Substitutions in a minibinder against thymidylate kinase

The target is thymidylate kinase: MIIVVEGISAAGKTTWCRQHASQNLIKESYPEKRPDRHADPIEAARLWTEWNSKRWSDALAMEQATGVAVCDTDPLKLHFSWALWQISEAPEAEWLANLEFAREAIQNRRLGFADRYLFKRIDSQVAQQQRDRDTARPRPNFDLHLQLHSSLTRWYVTIAEVMPGKLVWDLPQTLPPIEMTASPHRYDLTLFDRFIGLLPRAEQRP

The starting binder: SIEEFIAELKEQAEDLRDGGHPLPKGDEETVDKLIALSSKVNDPETAEELIDTEEFSEVYREFLWVQS

Predicted starting complex, target first:
């Protein structure tokens, strides 16, 4: 079983992973040489997809050895690339490049859907503060944080629409029940294409 | 709250620094800067002053890419 732990409230996410999944944890990790997206955004997308595929391979090895892998941050990483495009922090061309390389990786079973997603939501009072403050005083970095969270939430809501029962809201006190059989959706490219088609293409915020 | 947001970012950056693996060159600098800026926050007023600075904005945007 492969479980992904996600959410913008990363401090709570990482602490939870250490407390409940330390023996099965695939940590968030990064390549020694970070790709230069400004010099060559297409090559950067390819190199990131290769790194993400290595994290997925580590998750598969952990699953084989112990029965369960818990990934701190989704090895697919498309959710973050899509969210940056949605909030105007990355151009559409970079999103499309990441999408194409990830799709190819799924076709070749180098990336896939997790069997379960745990998504840490932000406090509802924080979301209400964002709506109440939008006209009173600009908070560009905090507003960006909340917009990023909203877009990441939409990604996993859409996951739940195409794969019912895969999404667990917030961080439970115990790991979900371990399933020894991999989901049939893990490398389903038709399902992946349907999922991508249900996402908003570009979102303008009021 | 804004101080909670900054505290969460600081905790993420500290976890990356202390994670037992060297960070890529530019990312180590971004992580160190974020920790330094976030460590100045001891109350809600300081948090609100920091969140909108150009210095914090540049570091935070770079840190988004460290997370990607």
């Amino acid at each position: 079983m492969i479980i992904v732990v996600e959410g913008i409230s990363a401090a709570g996410k990482t602490t939870w992973c250490r407390q409940h999944a330390s023996q099965n944890l695939i940590k968030e990790s990064y390549p020694e040489k970070r790709p230069d997206r400004h010099a060559d955004p297409i090559e950067a997308a390819r190199l990131w997809t290769e790194w993400n595929s290595k994290r997925w391979s580590d998750a598969l090895a952990m699953e084989q050895a112990t029965g369960v892998a818990v990934c701190d941050t989704d090895p697919l990483k498309l959710h973050f690339s899509w969210a940056l495009w949605q909030i105007s922090e990355a151009p559409e061309a970079e999103w499309l490049a990441n999408l194409e390389f990830a799709r190819e990786a799924i076709q070749n079973r180098r990336l896939g859907f997790a069997d379960r997603y745990l998504f840490k939501r932000i406090d509802s009072q924080v979301a209400q503060q964002q709506r109440d403050r939008d006209t009173a005083r600009p908070r560009p970095n905090f507003d960006l944080h909340l917009q990023l969270h909203s877009s990441l939430t939409r990604w996993y809501v859409t996951i739940a629409e195409v794969m019912p029962g895969k999404l667990v809201w917030d961080l439970p006190q115990t790991l979900p029940p371990i399933e020894m059989t991999a989901s049939p959706h893990r490398y389903d490219l038709t399902l992946f294409d349907r999922f991508i088609g249900l996402l908003p293409r570009a979102e303008q915020r009021p | 709250s804004i101080e909670e947001f900054i505290a969460e970012l600081k905790e993420q950056a500290e976890d990356l620094r202390d994670g037992g693996h060297p960070l890529p060159k530019g990312d180590e600098e971004t992580v160190d800067k974020l920790i330094a800026l976030s460590s100045k926050v001891n109350d809600p007023e300081t948090a609100e002053e920091l969140i909108d600075t150009e210095e914090f904005s540049e570091v935070y945007r770079e840190f988004l890419w460290v997370q990607s």

Every structure and binding effect described here is computed, and none is measured.

The starting design, our first reference, has no reliably modelled position on the target, so its Gln12 (helix 1) and Glu48 (helix 3) have no assignable partners. What does Q12D/E48D do to predicted affinity?

It raises it, and this design becomes the reference. Asp12 lies against target Ser9 and Ala10, hydrogen-bonding to Ser9 and the backbone of Ala10 and Ala11. Asp48 makes a salt bridge and a backbone hydrogen bond with target Arg139. Short carboxylates plausibly suit both sites, though neither substitution can be credited alone.

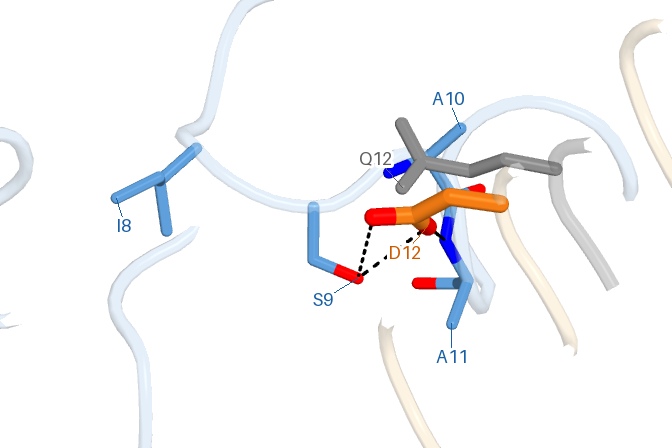
Q12D beside target Ser9, Ala10 and Ala11, with the old side chain gray, the new one orange and target residues blue. Throughout, dashed lines are the polar contacts of just the one model drawn; the description keeps to bonds found in a majority of the models.

Binder Ser57, in helix 4, hydrogen-bonds to target Asn141. Is S57N expected to make the binder stickier?

No, it is expected to be less sticky, and Ser57 stays. The design can no longer be placed with confidence, perhaps because an amide does not fit where the small hydroxyl does.

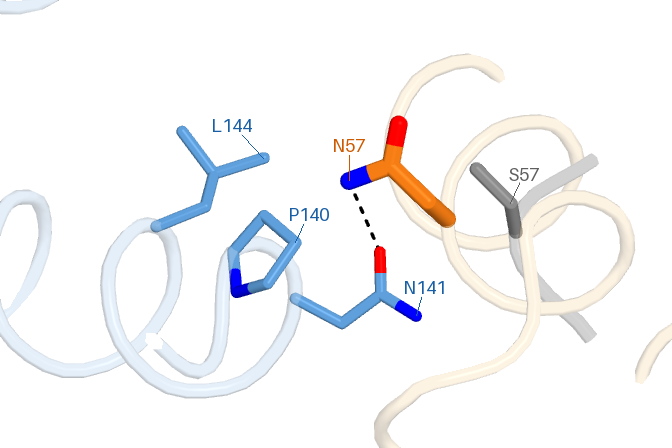
S57N beside target Pro140, Asn141 and Leu144.

Binder Asp27, in helix 2, rests against target Arg34 and forms a salt bridge with it. Gain, loss or no change from D27E?

Essentially no change in predicted binding, so the reference stands. Glu27 keeps both interactions, suggesting that either acid can reach. Elsewhere, binder Ile51 meets target Asn141, while binder Trp65 loses contacts with target Arg34 and Leu84.

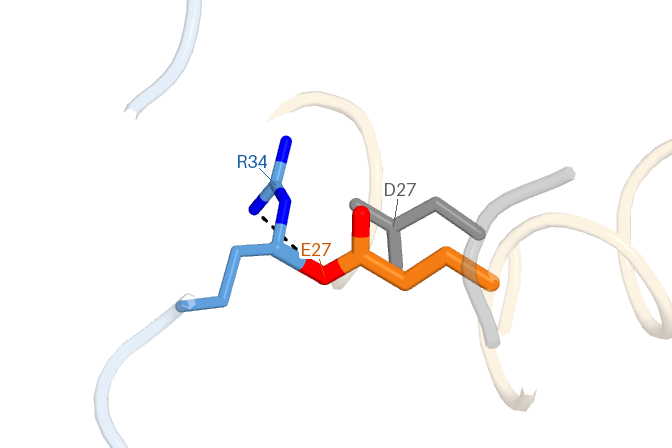
D27E beside target Arg34.

Binder Glu8, in helix 1, only grazes target Ser9 and Ile122. True or false: the E8H design and the reference are predicted to bind about equally?

False; the design is predicted to bind worse, and Glu8 stays. With histidine, no dependable binding arrangement emerges. The negative charge may matter, but such faint contacts do not explain the loss.

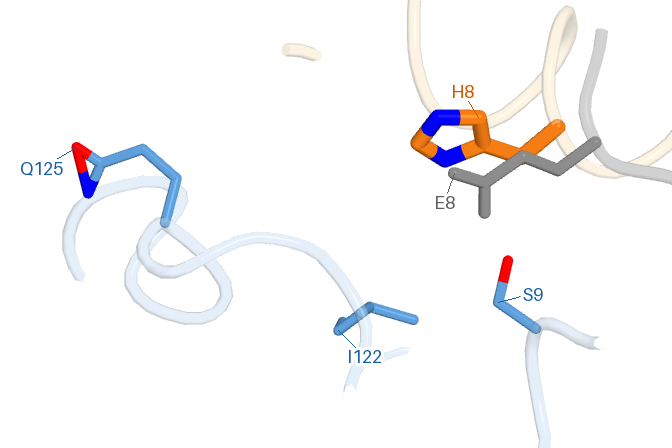
E8H beside target Ser9, Ile122 and Gln125.

Binder Trp65, in helix 4, lies against target Arg37, Leu84 and Ala90, and its backbone hydrogen-bonds to target Arg34. Does W65H make a weaker binder?

A stronger one, the prediction says, and W65H joins the reference. His65 gives up Arg34 and Leu84, keeps Arg37 and Ala90, and hydrogen-bonds to the backbone of target Glu89. Binder Asp48 also gains a salt bridge to target Arg137. A smaller, polar ring may better suit this partly charged patch.

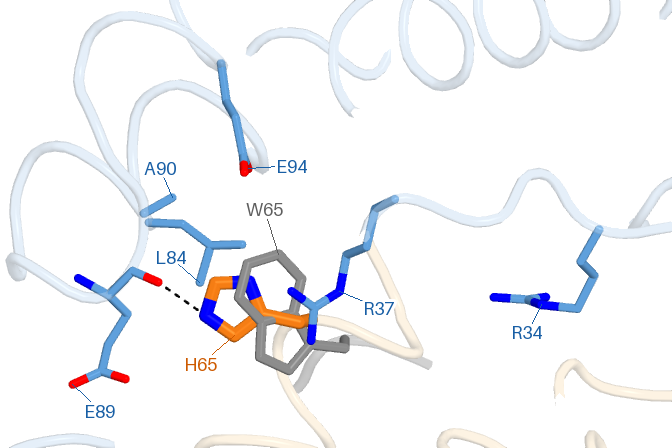
W65H among target Arg37, Leu84, Glu89 and Ala90.

In helix 3, binder Ile51 touches target Phe142 and hydrogen-bonds through its backbone to target Asn141, while binder Asp52 forms a salt bridge with target Arg139. In which direction does I51L/D52N push predicted binding?

Downward, so neither is kept. Leu51 retains the backbone bond but loses Phe142, and Asn52 merely brushes target Pro138 and Arg139. Binder Ile2 also loses Phe142. Poorer packing, lost charge or both could be responsible.

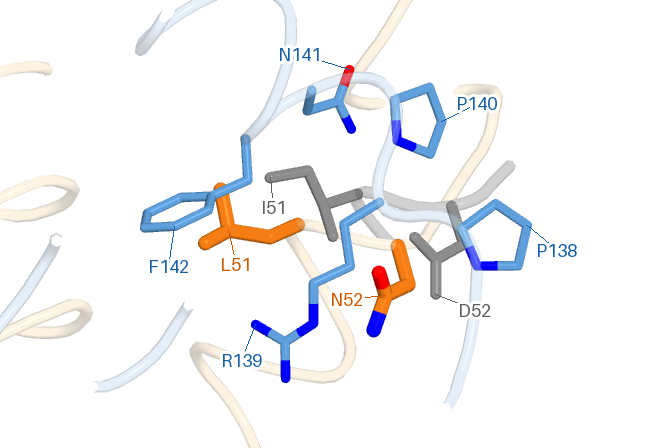
I51L/D52N beside target Arg139, Asn141 and Phe142.

The binder's terminal Ser68 sits against target Phe80. What does S68M do to predicted affinity?

It leaves it about the same, and Ser68 stays. Methionine skims target residues including Tyr30, Trp48 and Phe80 without settling against any, so its hydrophobic bulk probably adds little.

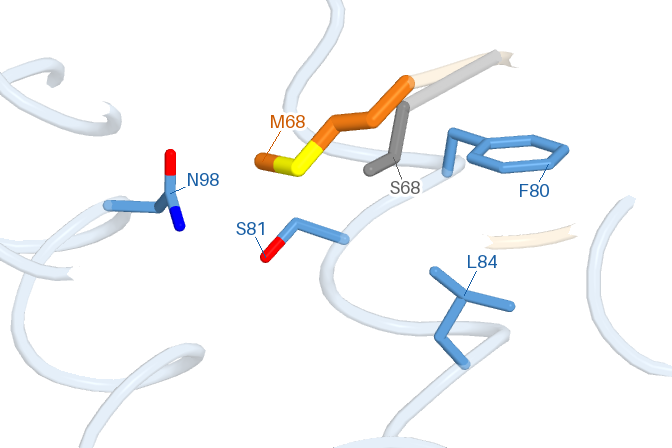
S68M near target Phe80, Ser81, Leu84 and Asn98.

Binder Asp52 still lies against target Arg139, pairing with its charge. Is D52S likely to make the binder stickier?

No, it is computed to be less sticky, and the reference stands. Ser52 makes only glancing contact with target Arg137, Pro138 and Arg139, and binder Asp48 loses its backbone bond to Arg139. Together with the Asn52 design, this suggests that the arginine-rich loop prefers an acid here.

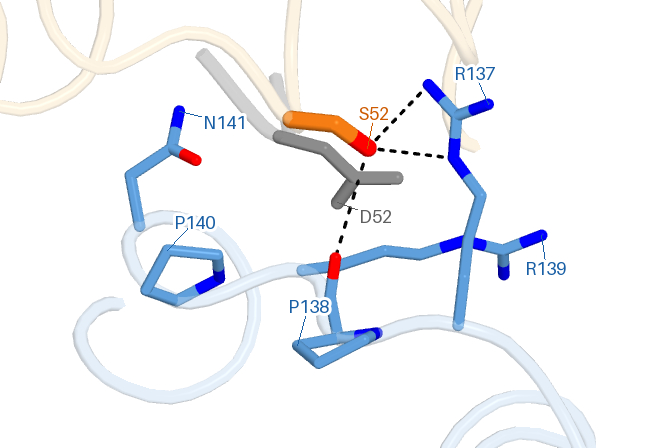
D52S beside target Arg137, Pro138 and Arg139.

Binder Phe5, in helix 1, nestles against target Phe142 and His145. Gain, loss or no change from F5H?

A predicted loss, so Phe5 stays. His5 still touches His145 and now hydrogen-bonds to it, but leaves Phe142, and binder Asp48 loses its backbone bond to target Arg139. The new polar bond apparently cannot replace the aromatic packing.

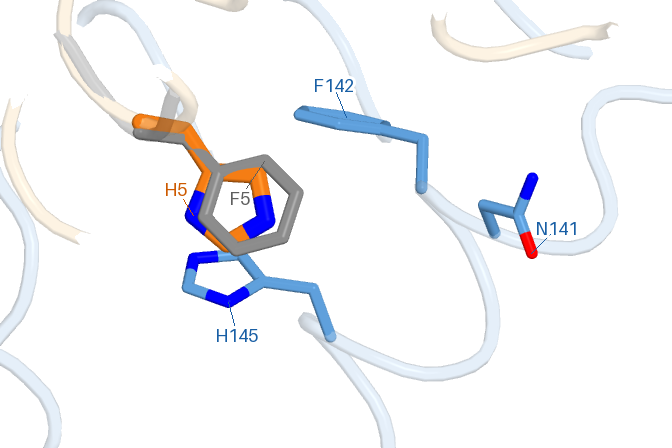
F5H beside target Asn141, Phe142 and His145.

Binder Ile51 still touches target Phe142 and bonds through its backbone to target Asn141. True or false: I51D leaves modelled binding about equal to that of the reference?

False; modelled binding improves, and I51D is carried forward. Asp51 keeps its backbone bond, rests against target Arg139 and Asn141, and adds hydrogen bonds to the backbone of Asn141 and Phe142. These residues lie near the start of a target helix, where a carboxylate can cap exposed NH groups. That probably helps outweigh the loss of salt bridges from binder Asp48 to target Arg137 and binder Asp52 to target Arg139. Binder Phe5 and Tyr60 also gain contact with Asn141.

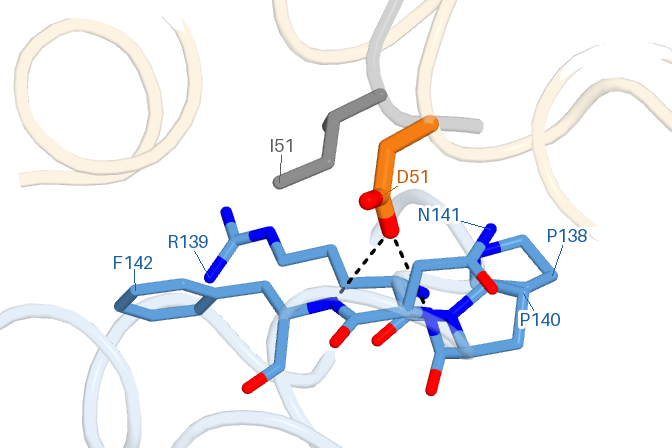
I51D beside target Arg139, Asn141 and Phe142.

Binder Asp51 now holds the backbone of target Asn141 and Phe142. Might D51L make a weaker binder?

Yes, a far weaker one by prediction, and Asp51 stays. Leu51 retains only the bond from its own backbone to Asn141, and binder Phe5 loses that residue. A hydrocarbon side chain cannot accept hydrogen bonds, which supports the capping explanation.

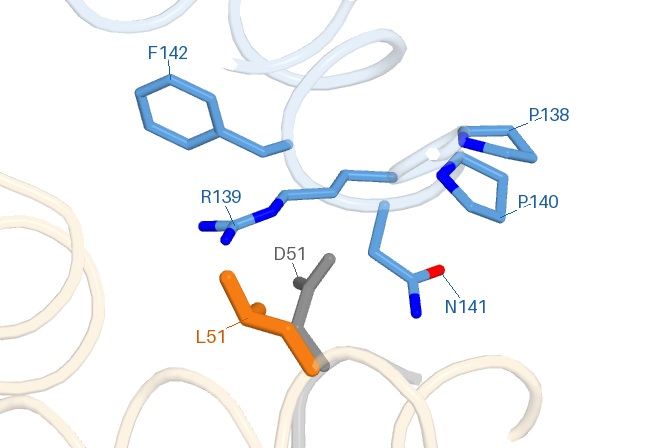
D51L beside target Arg139, Asn141 and Phe142.

Binder Glu8 now rests on target Ser9, while Pro22, in a binder loop, lightly brushes target Glu32 and Arg34. Which way does E8Y/P22W push computed binding?

Downward, and both are dropped. Tyr8 touches target Ser9 and Ala11, while Trp22 meets target Lys33 and pairs backbone to backbone with Glu32 and Arg34. Despite these additions, binder Asp48 loses its salt bridge to target Arg139. That loss, or removing the Glu8 charge again, may be the cost, but the two substitutions cannot be separated.

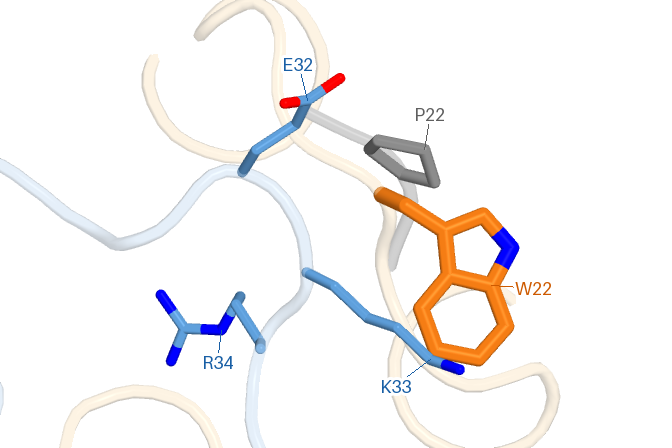
P22W beside target Glu32, Lys33 and Arg34.

In helix 1, binder Ile2 contacts target Arg139 and Phe142, while binder Asp15 has no consistent partner. What does I2V/D15E do to predicted affinity?

It raises it, and both enter the reference. Val2 keeps only Phe142, and Glu15 just reaches target Ala11, Thr14 and Arg18. The longer acid might feel the charge of Arg18, but the contacts neither explain the gain nor show which substitution supplies it.

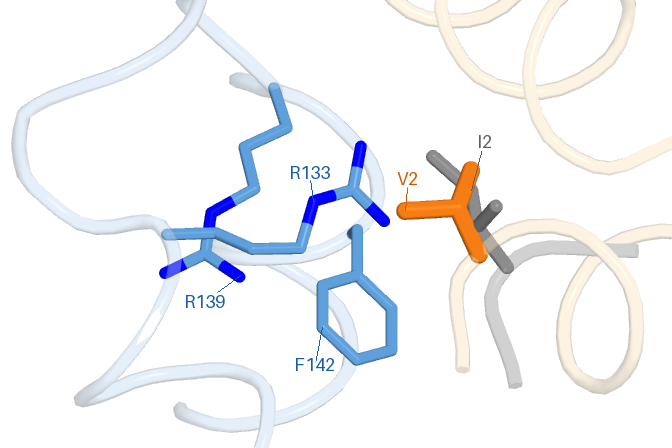
I2V near target Arg133, Arg139 and Phe142.

Binder Gln67, in helix 4, leans on target Phe80 and hydrogen-bonds through its backbone to target Lys77. Is Q67I expected to make the binder stickier?

No, expected binding is about unchanged, and Gln67 stays. Ile67 preserves both contacts, so the side-chain amide appears dispensable.

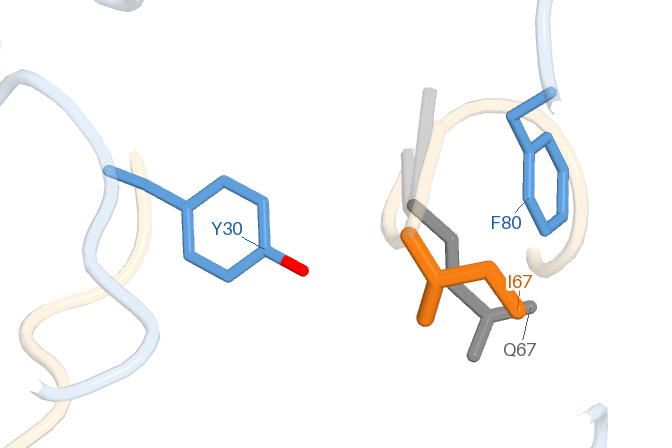
Q67I near target Tyr30 and Phe80.

Binder Asp51 touches target Arg139 and bonds to the backbone of Asn141 and Phe142, while binder Leu64, in helix 4, lies against target Leu84. Gain, loss or no change from D51E/L64Y?

A large predicted loss, so neither is kept. Glu51 preserves the hydrogen bonds but no longer packs against Phe142. Tyr64 keeps Leu84, reaches target Leu144 and Leu148, and hydrogen-bonds to target Glu89. Distant contacts shift too: binder Asp27 loses a salt bridge to target Arg37, and binder Leu23 moves from target Arg34 to Tyr30. Either larger side chain may be pushing the binder out of position.

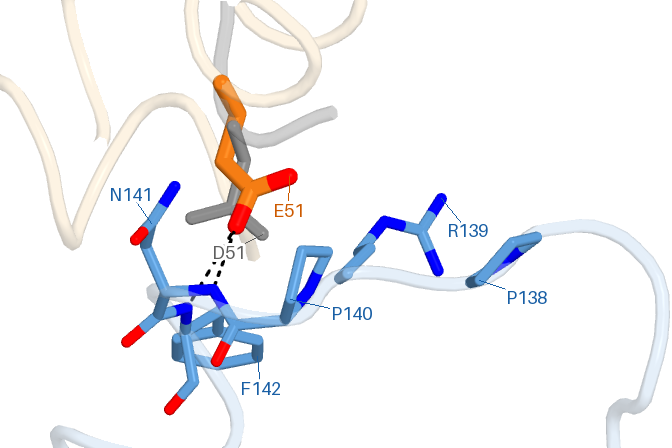
D51E beside target Arg139, Asn141 and Phe142.

The best design overall carries I2V/Q12D/D15E/E48D/I51D/W65H. It has a confidently modelled interface and is predicted to bind far better than the start: SVEEFIAELKEDAEELRDGGHPLPKGDEETVDKLIALSSKVNDPETADELDDTEEFSEVYREFLHVQS

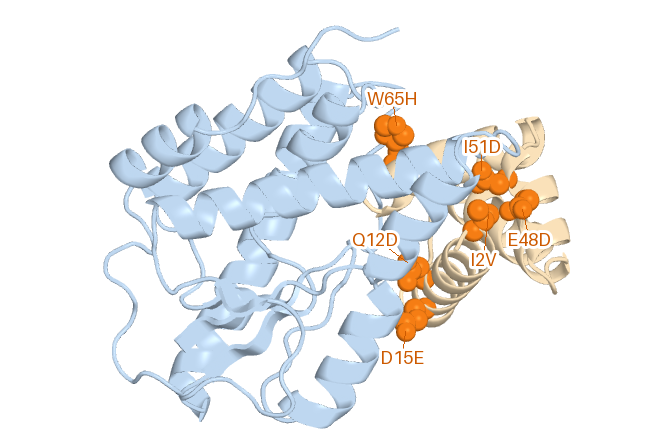
The final complex, with the target pale blue, the binder pale orange and side chains that differ from the start as orange spheres.

What, then, does this target want from a binder? The predictions favor short acids facing its backbone: Asp51 at target Asn141 and Phe142 most clearly, and probably Asp12 at target Ala10 and Ala11. They also favor acids near its arginines, with binder Asp48 and Asp52 finally pairing with target Arg133 and Arg137, respectively. Hydrophobic Val2 and Phe5 on the binder cover target Phe142, a small hydroxyl at binder position 57 serves target Asn141, and a compact polar ring at 65 reaches the backbone of target Glu89.

Binder positions 27, 67 and 68 tolerate the substitutions tried. The predictions argue against removing the acids at 8, 51 or 52, trading Phe5 for histidine or Ser57 for asparagine, and enlarging 51 and 64 together, even though some of these changes add contacts.